The target is an alpha-L-fucosidase C-terminal domain-containing protein from the PVC group.

Target sequence, possibly a single domain of the protein: MGGRPIRSLVNENLAPYCQEDIRFTVKEGNLYAFVLARPTKDIVIKTLATGGLYEDEIARVSMLGSDERIEWNRSAAGLAIKLPQTLPGQRVVGFEIPAQ

Starting antibody Fv, with heavy (HC) and light (LC) variable domains each numbered sequentially: VH: DVQLQESGPSLVKPSQTLSLTCSVTGDTLSFFVWSWIRKFPGNRLEYMGYVLINDDTDYNPSLKSRISITRDTSKNQYYLDLNSVTTEDTATYYCANPDLNYWGQGTLVTVSA VL: DIVLTQSPATLSVTPGNSVSLSCRASQSVRSYLHWYQQKSHESPRLLIKAASTRVSGIPSRFSGSGSGTDFTLSINSVETEDFGMYFCQQSKRAILTFGGGTKLEIK

Here is the predicted structure of the unmutated complex.
Amino acid sequence: MGGRPIRSLVNENLAPYCQEDIRFTVKEGNLYAFVLARPTKDIVIKTLATGGLYEDEIARVSMLGSDERIEWNRSAAGLAIKLPQTLPGQRVVGFEIPAQ
Amino acid sequence: DVQLQESGPSLVKPSQTLSLTCSVTGDTLSFFVWSWIRKFPGNRLEYMGYVLINDDTDYNPSLKSRISITRDTSKNQYYLDLNSVTTEDTATYYCANPDLNYWGQGTLVTVSA
Amino acid sequence: DIVLTQSPATLSVTPGNSVSLSCRASQSVRSYLHWYQQKSHESPRLLIKAASTRVSGIPSRFSGSGSGTDFTLSINSVETEDFGMYFCQQSKRAILTFGGGTKLEIK
Repeated sequence: MGGRPIRSLVNENLAPYCQEDIRFTVKEGNLYAFVLARPTKDIVIKTLATGGLYEDEIARVSMLGSDERIEWNRSAAGLAIKLPQTLPGQRVVGFEIPAQ
Repeated sequence: DVQLQESGPSLVKPSQTLSLTCSVTGDTLSFFVWSWIRKFPGNRLEYMGYVLINDDTDYNPSLKSRISITRDTSKNQYYLDLNSVTTEDTATYYCANPDLNYWGQGTLVTVSA
Repeated sequence: DIVLTQSPATLSVTPGNSVSLSCRASQSVRSYLHWYQQKSHESPRLLIKAASTRVSGIPSRFSGSGSGTDFTLSINSVETEDFGMYFCQQSKRAILTFGGGTKLEIK
């Protein structure tokens, strides 16, 4: 997946997202990563790799709308997240990465 | 504990494909990356590439057109295929997860006519 | 590509003496620099991770220092089991690279 598609809440005639399409927001110091298509396999967020532009340490990753413990690992290849067993919602899945 | 074991041929002819298997045993819940690394005569180490938990791959640019790393999670195995080998591919090949400090014992592959 | 240059290529030492091994990176790797030992007929063994953190089980005579581009592995009071190859490795970029190695041998 090259650059991020600008799509969303508007027109379904646009090309669909895939699970490699990630949108980030920051709220109250916490980073949120939104997977823009319901994932069907383990997730790797390459823009959150160690040594990359996101320099803060990542100590915790949780899924919005779920108490499921998230299994994850951050390396030079990216932030890897094992596919959660139960996904909330229909399409978009969000992960919260608290500020350190 | 986790163990990694390489298997495959020890002798390959030039222009053929070198194919190796890494068998992984033990508790692999912490594995997110599966790598191949080789050591040439003269003790130079080269990171060849990896496959990730989502099956994405990345390869050393020096090998990019010749290398394939794949995995089969049902067998707890992952594989190296290196096409069009030459005598310069003679090396000891390791499967590894270096971030977690797991290395196989290594297998010497000689490329010779 | 991040090139790691190790020096010296060979280091001869009498057991009981102390040594320092150098690793230089062609660009900053911050603290994503690791040290391995490899003895004949063995797989690499991680000694120091993240420039200075000794791995559990590694003797305290091994220590690492540095950041950015210049790194040092120090071995105080070398023991006979310490002879072998030493490699640095960077993990700042996903395709990992290794230094050319330093051979530690008996004087």

Every structure and effect described here comes from computational prediction, not from measurement.

## Design 1: LC S91P

When you put LC S91P into the binder, predicted affinity for the target falls sharply. Ser91, in CDR-L3, only grazes target Thr50 and Ala76, yet with proline there the complex cannot be modelled reliably. Proline restricts the backbone and removes its amide hydrogen, so the cause may be a distorted loop. The starting sequence remains the baseline.

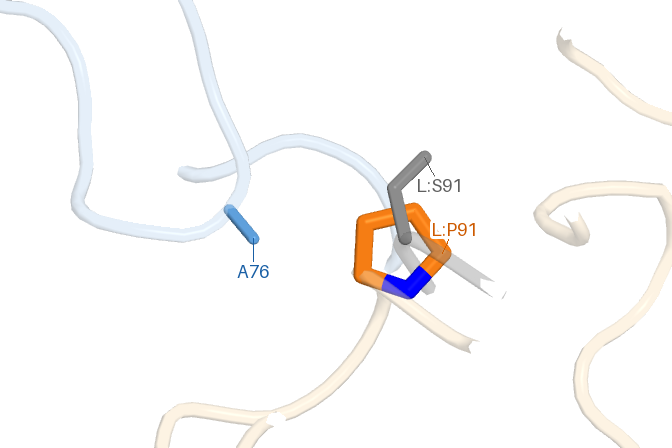
LC S91P beside target Ala76, with the old side chain in gray, the new one in orange and target residues in blue. In every panel, a dashed line is a polar contact in that particular model; only those that persist from model to model count as bonds in the text.

## Design 2: LC Y32R

For the LC Y32R variant, the interface is predicted to bind far worse. Tyr32, in CDR-L1, rests against Thr50 and Gly51 of a target loop, while the arginine variant finds no dependable binding position. Glycine leaves its backbone exposed to a flat ring, a fit that flexible, charged arginine probably cannot reproduce. Tyrosine stays.

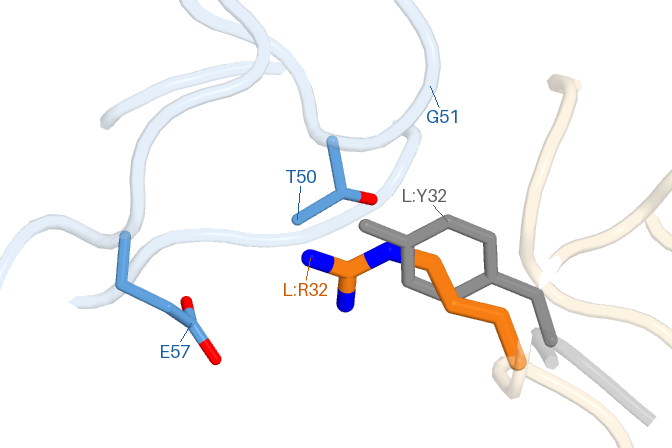
LC Y32R with target Thr50, Gly51 and Glu57.

## Design 3: LC R93N

With LC R93N in place, predicted binding rises. Both arginine and asparagine merely brush target Ala76 from this CDR-L3 position. Elsewhere, LC Arg30 now lies closely against target Glu55. Shedding a long, charged side chain may help the neighboring loops settle, although the local contacts do not explain the gain. This design becomes the baseline.

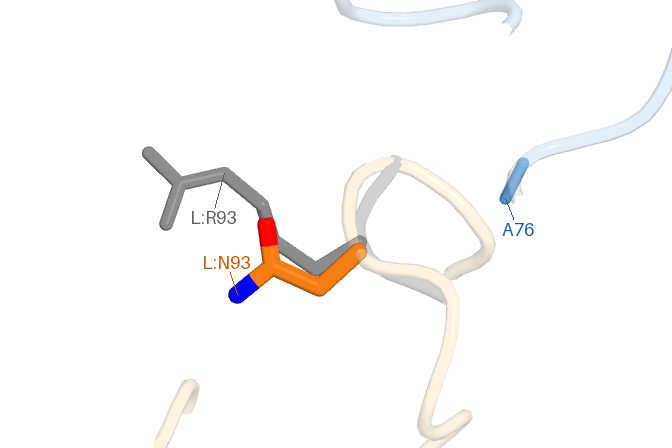
LC R93N near target Ala76.

## Design 4: HC P98M

When you add HC P98M, predicted affinity holds about level. Pro98, in CDR-H3, has no lasting contact with the target, whereas methionine reaches Ser75 and Ala76. Meanwhile, LC Arg30 loses its salt bridge to target Glu55, and LC Ala94 parts from target Ala77. The gains and losses may cancel, and the replacement is not carried forward.

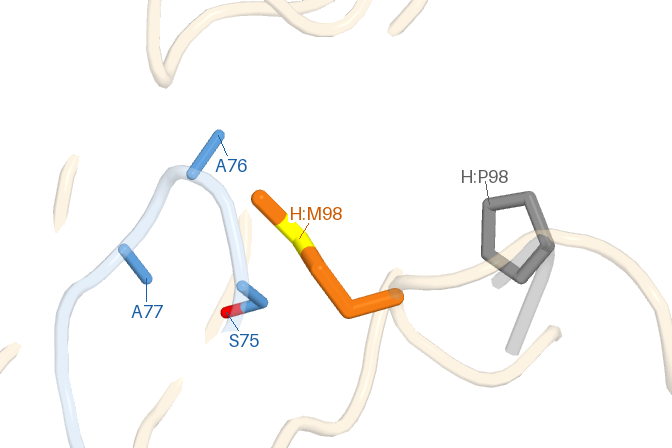
HC P98M with target Ser75, Ala76 and Ala77, the old binder superimposed on the new pose.

## Design 5: LC Y32P

The LC Y32P variant is predicted to bind much more weakly. The tyrosine ring that covers target Thr50 and Gly51 is gone, and no trustworthy complex emerges. Like arginine, proline lacks an aromatic face, and it may also bend CDR-L1. The baseline is unchanged.

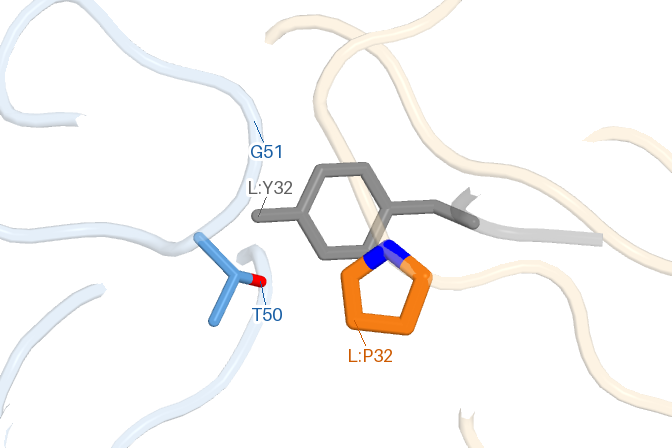
LC Y32P with target Thr50 and Gly51.

## Design 6: HC L29Q

With HC L29Q in place, computed binding strengthens. This CDR-H1 residue hydrogen-bonds through its backbone to target Lys82 both before and after the replacement, so the contacts offer no clear reason. A polar amide plausibly suits the surroundings of a charged lysine better than leucine does. HC L29Q joins LC R93N in the baseline.

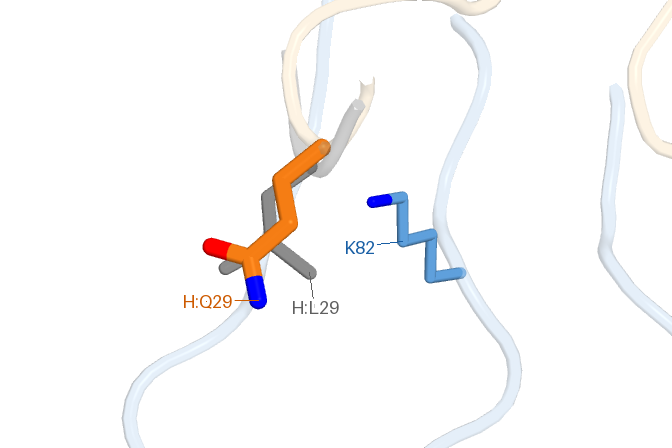
HC L29Q beside target Lys82.

## Design 7: HC P98M revisited

When you put HC P98M into the updated baseline, predicted affinity falls. Methionine again meets target Ser75 and Ala76, which proline does not steadily reach, and LC Ala94 again loses touch with target Ala77. The contacts do not show why a previously neutral replacement now carries a cost, but in neither background does the added contact bring a benefit. Proline stays.

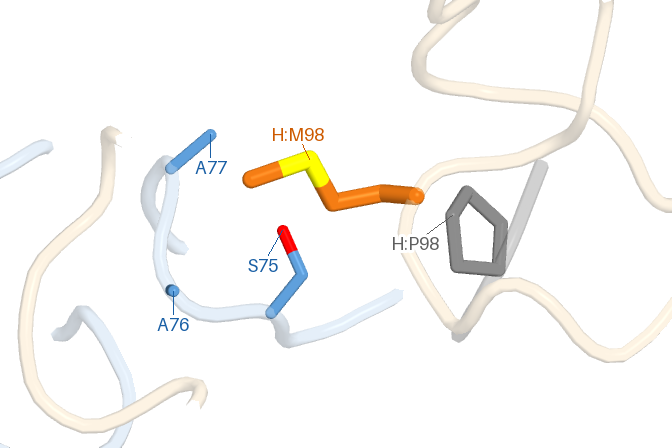
HC P98M near target Ser75, Ala76 and Ala77, with the old binder overlaid on the new pose.

## Design 8: LC A94M

For the LC A94M variant, the modelled interface binds far worse. Methionine sits against target Ala76 and Ala77, just as alanine does. Nearby in CDR-L3, Lys92 gains backbone hydrogen bonds involving target Thr50 and Gly51, but LC Tyr32 loses its contact with Gly51. The bulkier side chain may shift the light chain enough to unseat that ring. The baseline keeps alanine.

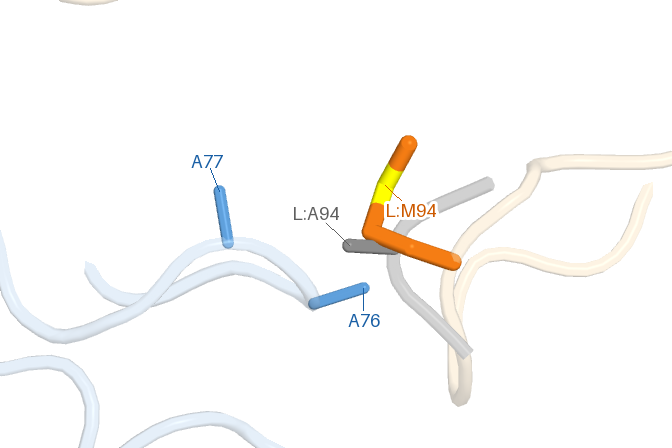
LC A94M with target Ala76 and Ala77.

## Design 9: LC Y32A

With LC Y32A in place, predicted binding drops steeply. A methyl group cannot span target Thr50 and Gly51 as tyrosine does, and the binder's placement becomes uncertain. Alanine brings neither arginine's charge nor proline's rigidity, so loss of the tyrosine side chain is the simplest explanation for all three results. Tyr32 is retained.

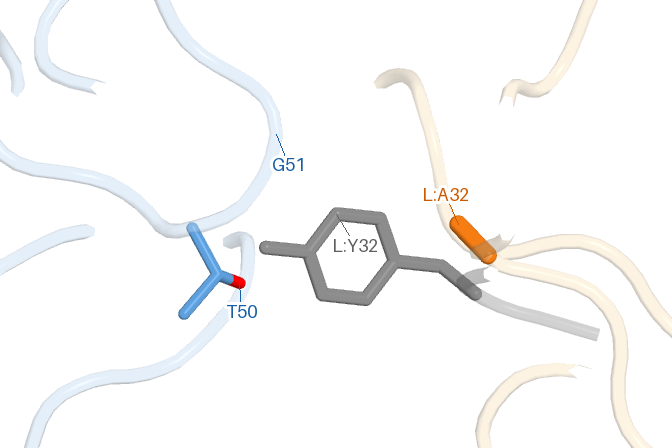
LC Y32A with target Thr50 and Gly51, the variant superimposed on the earlier design's pose.

## Design 10: LC R30K

When you introduce LC R30K, expected affinity falls. In the baseline, this CDR-L1 arginine lies against target Glu55, and lysine forms a salt bridge with the same residue. Positive charge alone therefore seems insufficient, perhaps because arginine's broad guanidinium group fits this surface better than lysine's compact amine. Arginine stays.

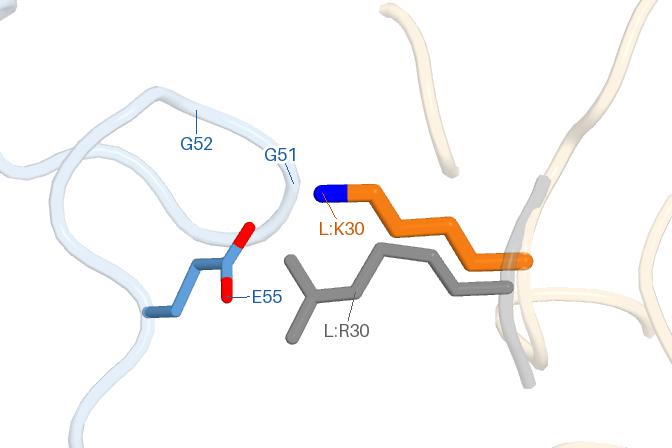
LC R30K with target Gly51, Gly52 and Glu55.

## Design 11: HC L52K

The HC L52K variant is predicted to bind far less well. Leu52, in CDR-H2, nestles against target Val44 on a strand and Ala77 on a loop, whereas lysine yields no convincing complex. Burying a charge on this hydrophobic patch is probably costly, and nearby target Lys46 may add repulsion. The replacement is discarded.

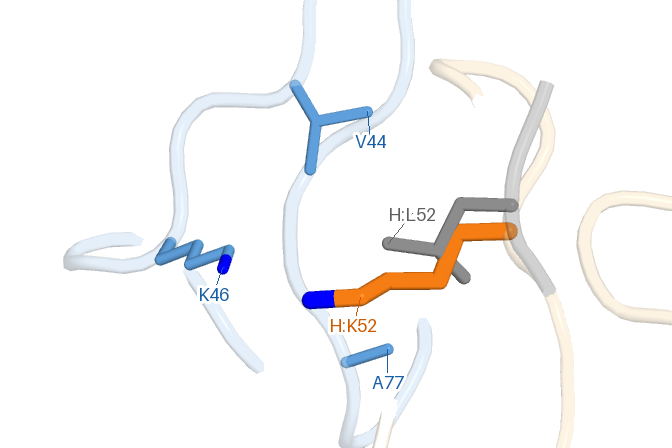
HC L52K with target Val44, Lys46 and Ala77, the variant overlaid on the earlier design's pose.

## Design 12: HC F32L

With HC F32L in place, modelled binding falls sharply. Phe32, in CDR-H1, lies across target Glu71, Trp72, Asn73, Ala80 and Lys82, while the leucine variant has no reliable docked arrangement. Leucine is also hydrophobic, but smaller and branched, which suggests that this broad site needs the size and flatness of a ring. Phenylalanine remains.

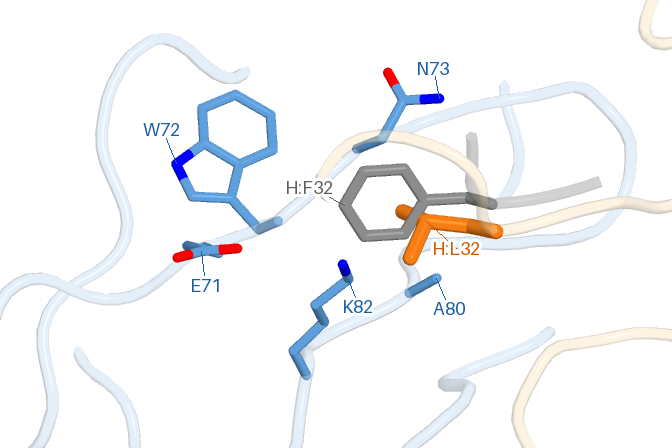
HC F32L with target Glu71, Trp72, Asn73, Ala80 and Lys82.

## Design 13: HC Y50H

When you put HC Y50H into the binder, predicted affinity rises. Tyr50, in CDR-H2, presses against target Ala77, which histidine only skims, and LC Ala94 also loses contact with that alanine. However, HC Asp58 gains a salt bridge to target Lys46. The smaller ring may make room for this pairing, which appears to outweigh the lost packing. This design becomes the baseline.

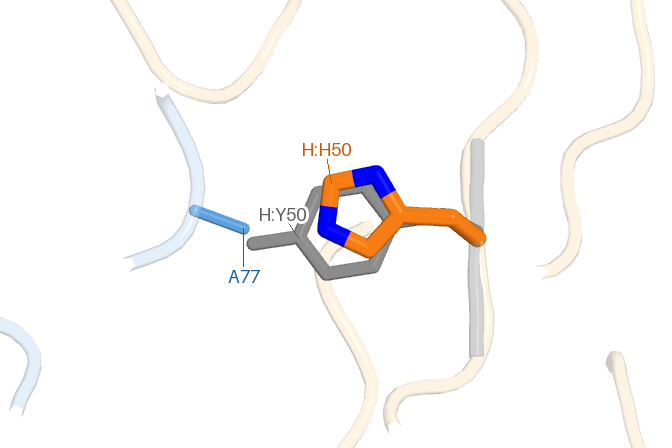
HC Y50H beside target Ala77.

## Design 14: HC S30T

For the HC S30T variant, the interface is predicted to bind about the same. Neither serine nor threonine makes persistent contact with the target from this CDR-H1 position, so the extra methyl group probably has little to act on. The baseline keeps serine.

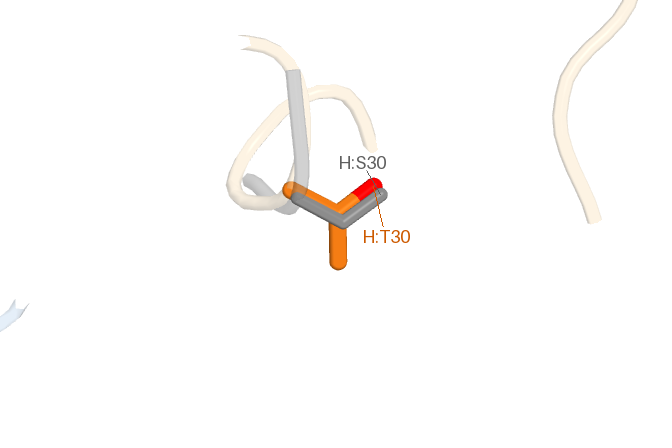
HC S30T, with no target residue close enough to be drawn.

## Design 15: HC I53H

With HC I53H in place, predicted binding falls steeply. Ile53, in CDR-H2, sits against target Asp42 and Lys82. Histidine keeps those contacts, reaches Ala80, and hydrogen-bonds to the target backbone at Ile43 and Ile81. These additions do not explain the decline, though burying a polar ring may cost more than its bonds repay. Isoleucine stays.

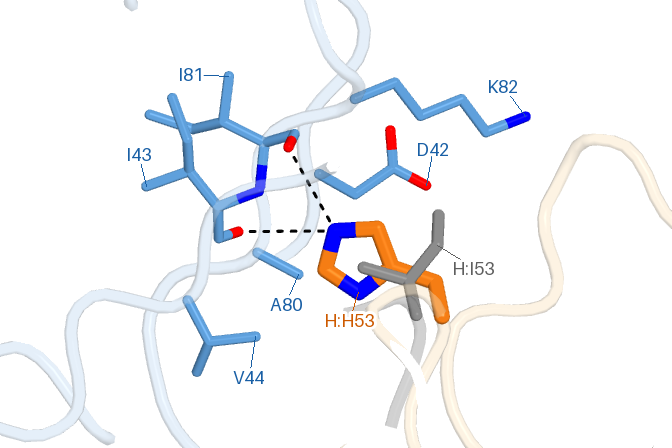
HC I53H with target Asp42, Ile43, Val44, Ala80, Ile81 and Lys82.

## What the target favors

The best design is Design 13, carrying HC L29Q/Y50H and LC R93N. Its interface is modelled with confidence, and it is predicted to bind far better than the starting antibody.

Final sequence: VH: DVQLQESGPSLVKPSQTLSLTCSVTGDTQSFFVWSWIRKFPGNRLEYMGHVLINDDTDYNPSLKSRISITRDTSKNQYYLDLNSVTTEDTATYYCANPDLNYWGQGTLVTVSA VL: DIVLTQSPATLSVTPGNSVSLSCRASQSVRSYLHWYQQKSHESPRLLIKAASTRVSGIPSRFSGSGSGTDFTLSINSVETEDFGMYFCQQSKNAILTFGGGTKLEIK

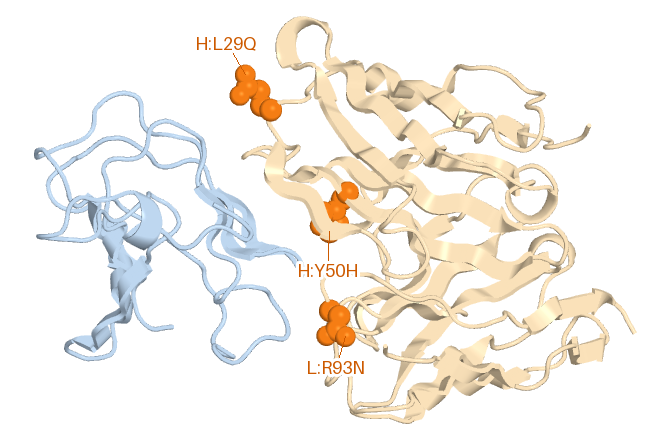
The final complex, with the target in pale blue, the binder in pale orange and side chains that differ from the start as orange spheres.

The predictions favor aromatic rings at HC Phe32, over target Trp72, Asn73, Ala80 and Lys82, and at LC Tyr32, over target Thr50 and Gly51. Between them, they favor aliphatic side chains: HC Leu52 against target Val44 and Ala77, and HC Ile53 against target Asp42 and Lys82.

Polar partners complete the final model. HC Asp56 and Asp58 form salt bridges with target Lys46, and HC Gln29 hydrogen-bonds to target Lys82. LC Arg30 pairs with target Glu55 and bonds to the Gly52 backbone, while LC Lys92 bonds to the target backbone at Gly51. The smaller His50 in HC and the neutral Asn93 in LC are preferred despite scarcely touching the target.

The predictions argue against removing either anchoring ring, placing lysine at HC 52 or LC 30, and putting proline at LC 91. They also give no support to methionine at LC 94 or HC 98, or histidine at HC 53, all of which add contacts without improving predicted binding.